Reading a nanobody interface with a Bacteroidaceae alpha-amylase

The starting design is a nanobody that sits against the strands of its target, an alpha-amylase from Bacteroidaceae, or possibly one domain of it. All structures and binding changes here are a computational model's predictions, not observations.

Target: MSENKTVKYHIPEQGIYLYARTSDGKTEMIVLNSTDKEQVLPSQHYNALTQDSKEGTIITTGKKVNFTQNLTIPANRSLIIEF

Starting design: EVQLVESGGGVVQPGGSLRLSCAASGFPFSLAYSYWYRQAAGIERELIASIDRKGSTGYVDSVKGRFTISRDNSENTMYLQMNSLRAEDTGLYYCTALGPDPDDPDEDLLPVYWGQGTLVTVSS

In silico complex, binder last:
């Protein structure tokens, strides 16, 4: 039984990888900074993947993220948000 | 110290099969979100397959039905079975893991680990 219906992928800048996987009505969005510098992503860079959702939850800590905010990702780090 | 080591690449004819392996040391794959990326010459790396901590998989359309990602937690190894290979599958294949930071378990952010890549060449 396949759990994955939709995968979206976006590279807003070189070395920054955005990926969203939707399964059974839940979406995981991965924001990956593979550069050696901190990167700040305005909502315009990631809202193609969040679409109509207004907020999500960081899976590691349970903290909420409002999708109107900038996302700041340190060098060689990633963030996984469920919505 | 975390290391990801890919193996299993090689030269194969169109329609052939290969199985790639990614062996991890320094962290358990059972706690990681894991991916295969590939990179053809002159193109950005592209995500091709994903597997989460629960074993749920995801694929981009270009490999669905031909590639299978899997994980063996007892061997701490992730795999990519590639069937019905095509010339456009030629490229350098990387495994990636996003795992918890043992020095800061309360951190929102996950460290990113990449392997060195294993080359797959599909040519007649």
């Amino acid at each position: 039984m396949s759990e994955n219906k939709t995968v979206k992928y976006h590279i807003p800048e070189q070395g920054i990888y955005l990926y969203a996987r939707t399964s059974d009505g839940k979406t995981e969005m991965i924001v990956l900074n593979s550069t050696d510098k901190e990167q700040v992503l305005p909502s315009q860079h990631y809202n193609a993947l969040t679409q109509d959702s207004k907020e999500g939850t960081i899976i590691t800590t349970g903290k909420k993220v409002n999708f109107t905010q900038n996302l700041t990702i340190p060098a060689n780090r990633s963030l996984i948000i469920e919505f | 110290e975390v290391q990801l080591v890919e193996s299993g690449g090689g030269v194969v004819q169109p329609g052939g099969s290969l199985r790639l392996s990614c062996a991890a040391s320094g962290f358990p794959f059972s706690l990681a979100y894991s991916y295969w990326y590939r990179q053809a010459a002159g193109i950005e790396r592209e995500l091709i397959a994903s597997i989460d901590r629960k074993g749920s998989t995801g694929y981009v359309d270009s490999v669905k039905g031909r590639f299978t990602i899997s994980r063996d937690n007892s061997e701490n190894t992730m795999y990519l079975q590639m069937n019905s290979l095509r010339a456009e599958d030629t490229g350098l294949y990387y495994c990636t893991a996003l795992g918890p930071d043992p020095d800061d378990p309360d951190e929102d952010l996950l460290p990113v680990y990449w392997g060195q890549g294993t080359l797959v060449t599909v040519s007649s």

Numbering runs sequentially along each chain, without an antibody scheme. The binder's CDR3 loop lies along a target strand, with Leu110 and Val112 hydrogen bonded, backbone to backbone, to target Ser78 and Asn76. Binder Tyr33, Leu98 and Leu110 gather around target Ile80, while framework residues cover target Tyr17 and Tyr19. Salt bridges join binder Asp52 to target Arg21, Asp101 to target Arg77, and Asp108 to target Lys63. Each step alters the running best binder, initially this design.

Step 1. Asp52Ile + Leu109Ile + Val112Ala ranks lower than the start and is dropped. Asp52 had paired with target Arg21, Leu109 had rested on target Pro74, Arg77 and Leu79, and Val112 had covered target Leu32. The variant cannot be placed reliably, so lost charge pairing and poorer nonpolar fit are only plausible causes.

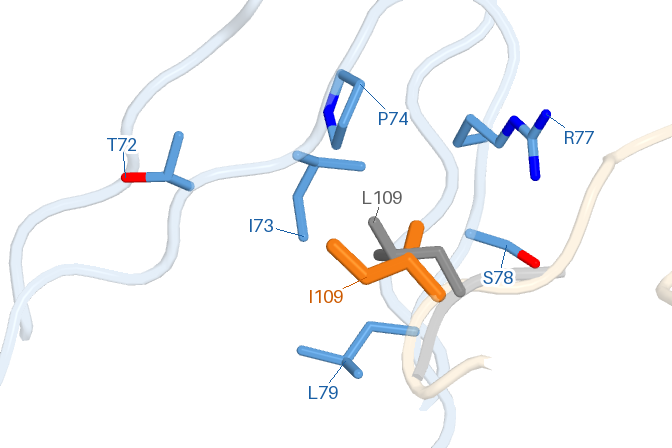
Leu109Ile near target Pro74, Arg77 and Leu79, with the old side chain gray, the new one orange and target residues blue. In every panel, a dashed line is a polar contact in that particular model; the text follows the consensus of the predictions, so the two can differ.

Step 2. Phe29Leu + Pro100Arg + Glu107Pro is predicted to stabilize the complex and becomes the running best. Arg100 gains a hydrogen bond to the backbone of target Thr60. Pro107 keeps the backbone bond to that threonine and adds contact with target Thr61, perhaps also stiffening the loop. Position 29 stays out of steady contact. Elsewhere, binder Glu44 gains hydrogen bonds to target Gly15 and Tyr17, while binder Asp101 loses its salt bridge. The credit belongs to the set.

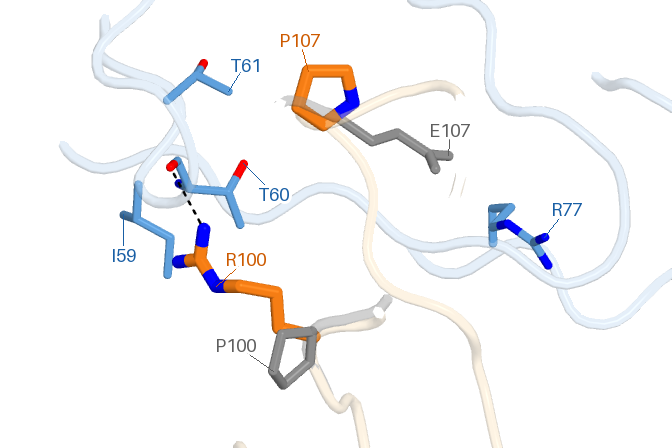
Glu107Pro and Pro100Arg beside target Ile59, Thr60, Thr61 and Arg77.

Step 3. With Pro107Tyr + Leu110Ile, the design is far less likely to bind, by the model. Pro107 had touched target Thr61, and Leu110 had lain against target Thr60 and Ile80. No dependable arrangement emerges for the variant. Tyrosine may loosen or crowd the loop, and isoleucine, branching nearer the backbone, may fit poorly where leucine sat.

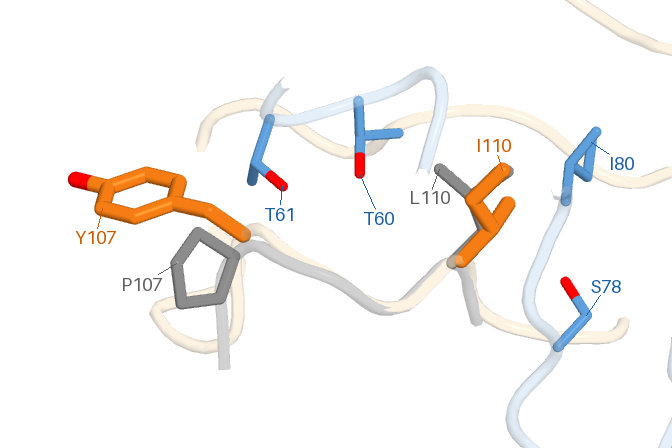
Leu110Ile and Pro107Tyr with target Thr60, Thr61, Ser78 and Ile80.

Step 4. Arg100Asn + Leu110Ser is predicted to diminish binding. Asn100 gives up arginine's hold on target Thr60. Ser110 preserves the backbone bonds to target Ser78 but loses leucine's packing against target Thr60 and Ile80. New contacts, from binder Tyr33 to target Glu28 and binder Leu98 to target Leu32, apparently do not compensate.

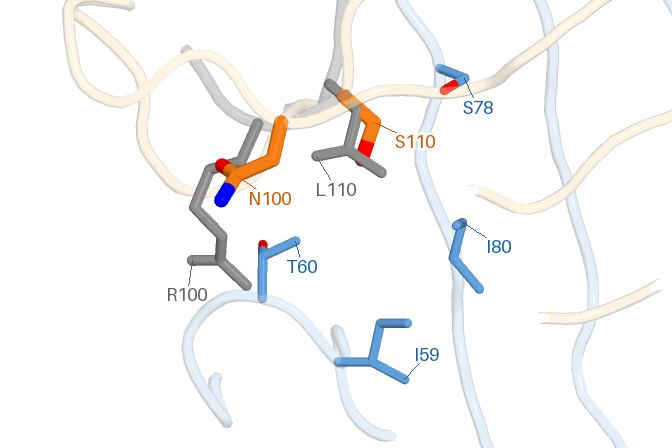
Leu110Ser and Arg100Asn near target Ile59, Thr60, Ser78 and Ile80.

Step 5. Tyr33Phe + Asp108Leu ranks far lower. Tyr33 had leaned on target Ile59 and Ile80, while Asp108 had a hydrogen bond to target Thr61 and a salt bridge to target Lys63. A leucine side chain can supply neither bond. However, the variant's position is uncertain, and the missing tyrosine hydroxyl could also matter.

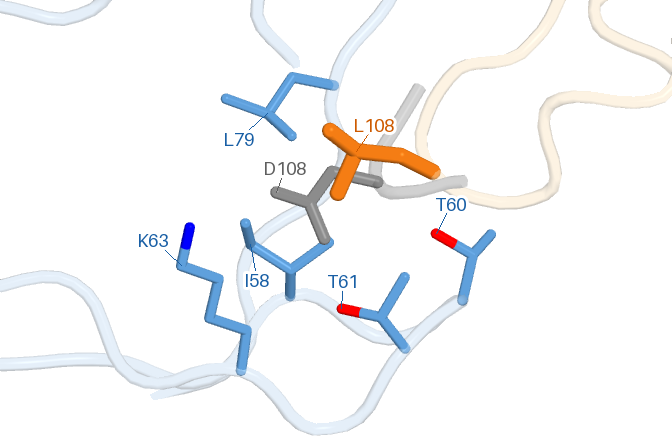
Asp108Leu among target Ile58, Thr60, Thr61 and Lys63.

Step 6. Val112Trp alone is predicted to destabilize the complex greatly. Valine had nestled among target Leu32, Asn76, Arg77 and Ser78, with its backbone bonded to that asparagine. The model finds no convincing placement with tryptophan, suggesting that the large ring cannot fit where the backbones come so close.

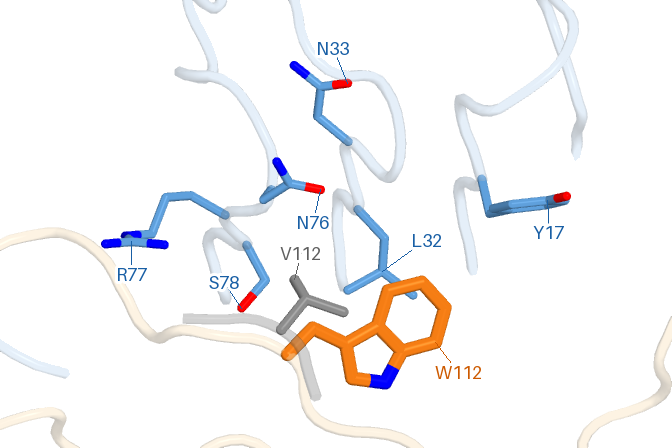
Val112Trp surrounded by target Tyr17, Leu32, Asn76, Arg77 and Ser78.

Step 7. Asp52Asn + Leu98Ala makes binding less likely, by the model. Neutral Asn52 loses the salt bridge to target Arg21, and the short Ala98 leaves target Ile80 and only grazes target Ser78. Binder Glu44 also loses its hydrogen bonds. Either the lost charge or the thinner nonpolar cover could be responsible.

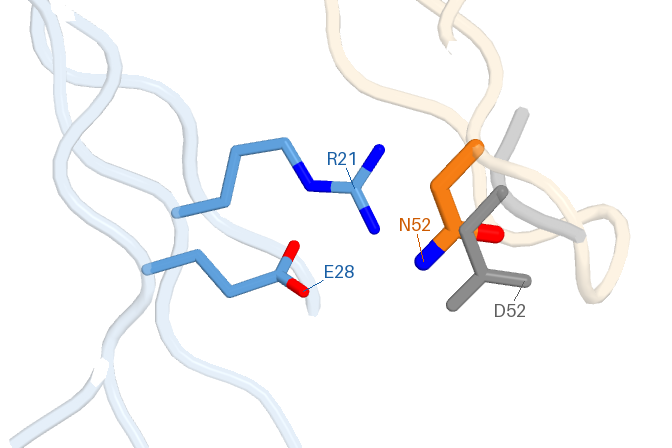
Asp52Asn with target Arg21 and Glu28.

Step 8. Gly99Val + Asp106Asn ranks higher and is carried forward. Neither position holds a steady target contact before or after, and elsewhere binder Glu44 and Asp52 each give up some contact. The contacts do not explain the gain, though a change in CDR3's preferred shape is conceivable.

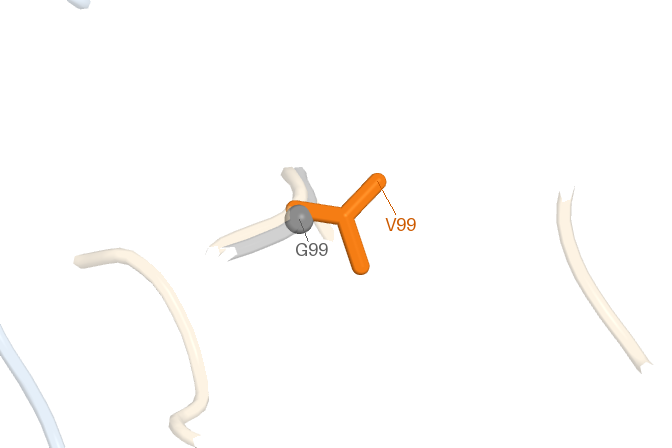
Gly99Val, with no target residue near enough to draw.

Step 9. Ser56Gln leaves predicted binding about the same, so serine stays. The side-chain hydrogen bond from this CDR2 position to target Arg21 disappears, while the backbone bond persists. That particular side-chain bond seems to contribute little.

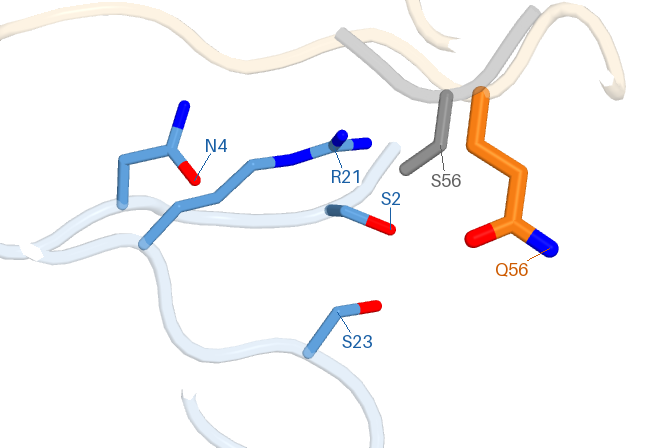
Ser56Gln near target Ser2, Asn4, Arg21 and Ser23.

Step 10. Tyr33Gly + Gly58Thr + Leu109Asn is predicted to diminish binding sharply. Gly33 abandons target Ile59 and Ile80. Meanwhile Thr58 settles against target Asn4 and Arg21, and Asn109 stays beside target Pro74 and Arg77, adding hydrogen bonds to the latter. Binder Leu110 also slips off target Ile80. A reasonable inference is that extra polar bonds cannot repay the uncovering of a hydrophobic patch.

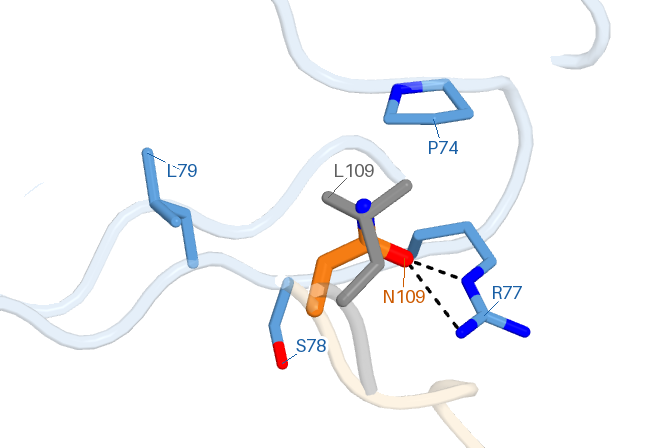
Leu109Asn beside target Pro74, Arg77, Ser78 and Leu79.

Step 11. Pro111Ser is predicted to boost binding and joins the running best. Proline had pressed against target Arg77, whereas serine only brushes it and target Asn76. The gains appear elsewhere: binder Tyr35 hydrogen bonds to target Tyr19, and binder Leu98 reaches target Leu32. Removing a rigid ring between the backbone-paired residues may let the binder settle more comfortably.

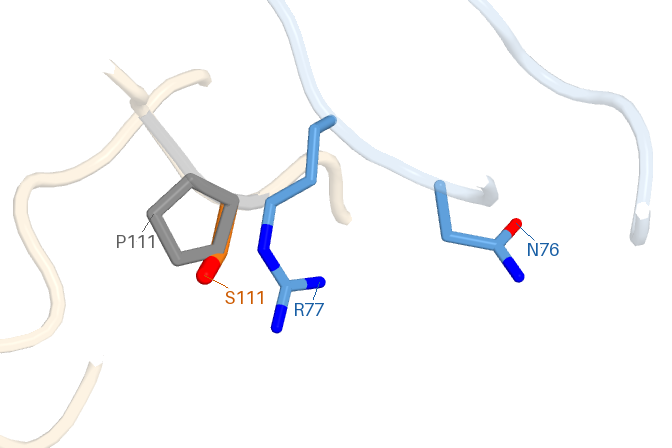
Pro111Ser next to target Asn76 and Arg77.

Step 12. Tyr33Ile + Asp108Met + Leu109Ile ranks far below the running best. The replaced residues had engaged target Ile59 and Ile80, target Thr61 and Lys63, and target Pro74, Arg77 and Leu79, respectively. The new contacts cannot be trusted. Methionine cannot form the salt bridge, and the isoleucines may have unsuitable shapes, but these effects are not separated.

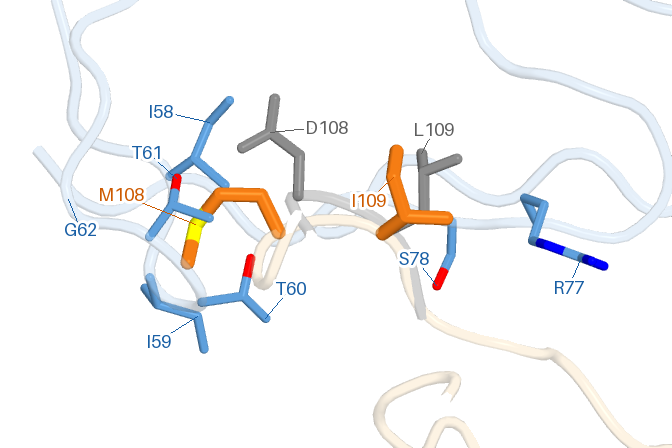
Asp108Met and Leu109Ile, with the variant laid onto the earlier design's pose, near target Ile58, Thr60, Thr61 and Arg77.

Step 13. Leu110Asp leaves the design far less likely to bind, by the model. Backbone pairing with target Ser78 survives, but contact with target Thr60 and Ile80 goes, as does the hydrogen bond from binder Trp114 to target Ser34. A short, charged side chain probably covers this patch poorly and is costly to strip of water.

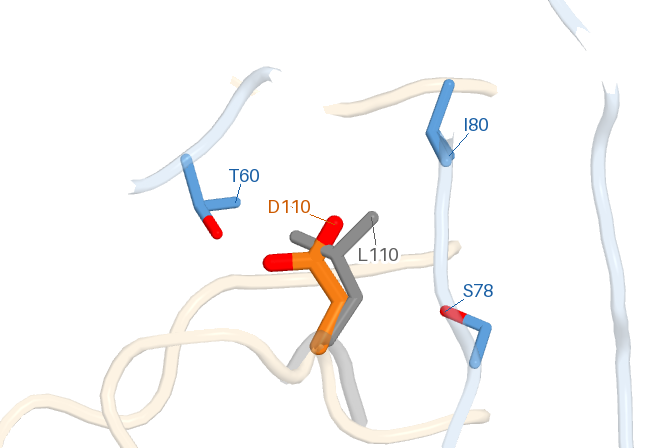
Leu110Asp with target Thr60, Ser78 and Ile80.

Step 14. Thr57Ser + Tyr59Phe ranks about level with the running best and is not kept. Before and after, binder position 57 only skims target Lys5 and Arg21, and position 59 skims target Val7. Conservative substitutions at this rim appear to be tolerated.

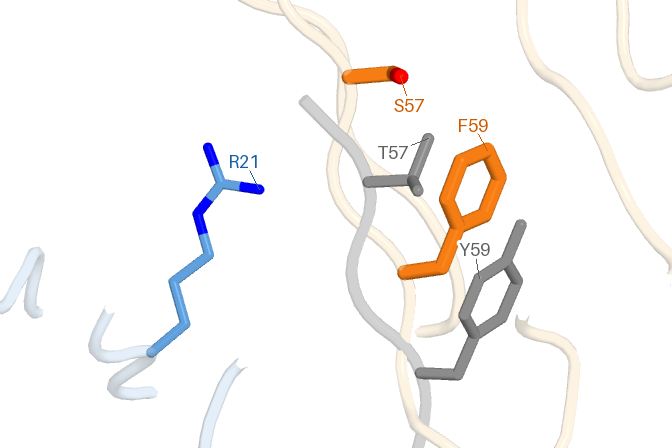
Thr57Ser and Tyr59Phe near target Arg21.

Step 15. Ser56Asp + Pro107Glu + Ser111Pro is predicted to destabilize the complex. Asp56 loses serine's hydrogen bonds to target Lys5 and Arg21 and forms no salt bridge, despite its complementary charge. The other substitutions restore starting residues: Glu107 loses contact with target Thr61, and Pro111 returns to target Arg77. Binder Tyr35 parts from target Tyr19, which fits step 11 without proving proline the cause here.

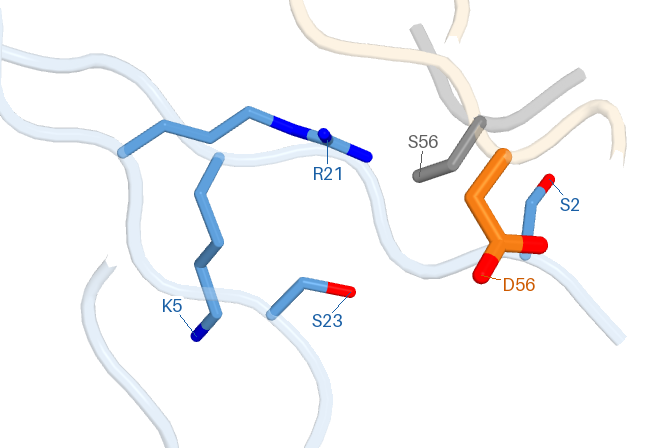
Ser56Asp among target Ser2, Lys5, Arg21 and Ser23.

Step 16. Leu110Lys ranks far lower. Lysine still lies against target Thr60 and Ile80 and keeps the backbone pairing with target Ser78, although binder Tyr35 loses its hydrogen bond to target Tyr19. With local contacts preserved, the likely penalty is a charge in nonpolar surroundings, as with aspartate.

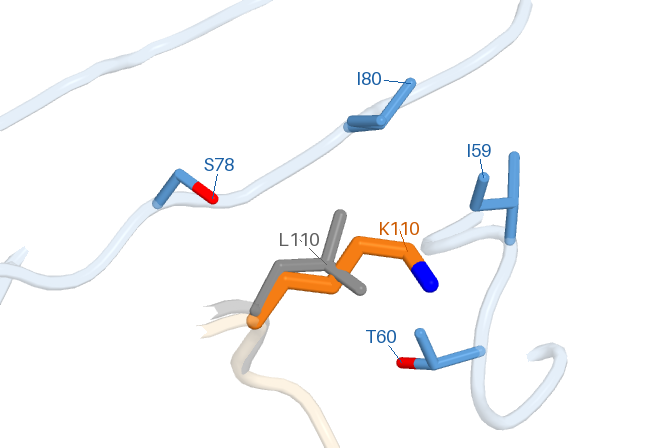
Leu110Lys beside target Ile59, Thr60, Ser78 and Ile80.

Step 17. For Ser50Asp + Ser56Tyr + Asp108Met, the model predicts greatly diminished binding. Asp50 gains a salt bridge to target Arg21 and a hydrogen bond to target Tyr19. Tyr56 trades bonds to target Lys5 and Arg21 for contact with target Met1. Met108 remains against target Ile58 but loses the bonds to target Thr61 and Lys63. Binder Tyr35 and Trp114 lose hydrogen bonds too, and together these losses seem to outweigh the gains.

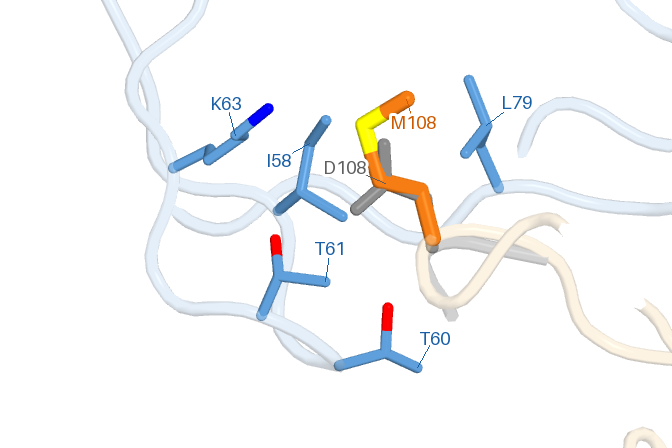
Asp108Met among target Ile58, Thr60, Thr61 and Lys63.

The overall best is the design from step 11, which ranks far higher than the start and has a confidently predicted interface. It carries Phe29Leu + Gly99Val + Pro100Arg + Asp106Asn + Glu107Pro + Pro111Ser.

Final design: EVQLVESGGGVVQPGGSLRLSCAASGFPLSLAYSYWYRQAAGIERELIASIDRKGSTGYVDSVKGRFTISRDNSENTMYLQMNSLRAEDTGLYYCTALVRDPDDPNPDLLSVYWGQGTLVTVSS

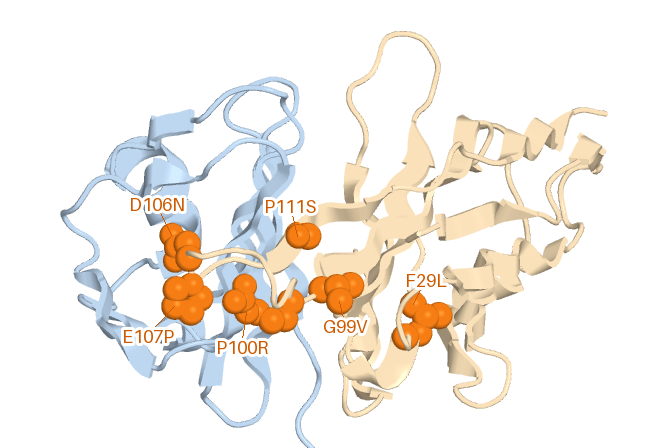
The whole final complex, with the target pale blue, the binder pale orange and side chains that differ from the start as orange spheres.

For this target, the predictions favor a CDR3 that pairs its backbone with target Asn76 and Ser78 and presents well-fitted nonpolar side chains. The clearest evidence, from single substitutions, supports binder Leu110 over target Thr60 and Ile80, and a compact Val112 beside target Leu32. Combined substitutions suggest keeping binder Asp108 for target Thr61 and Lys63, Asp52 for target Arg21, and the hydrophobic cover of binder Tyr33, Leu98 and Leu109.

Around these anchors, the predictions prefer serine to proline at binder position 111, and favor Pro107 and the other retained substitutions as parts of their sets. The CDR2 rim tolerates mild changes without benefit. The model disfavors either charge at binder position 110, a bulky ring at 112 and, less certainly, a nonpolar residue at 108 or new polar bonds bought at the expense of existing anchors.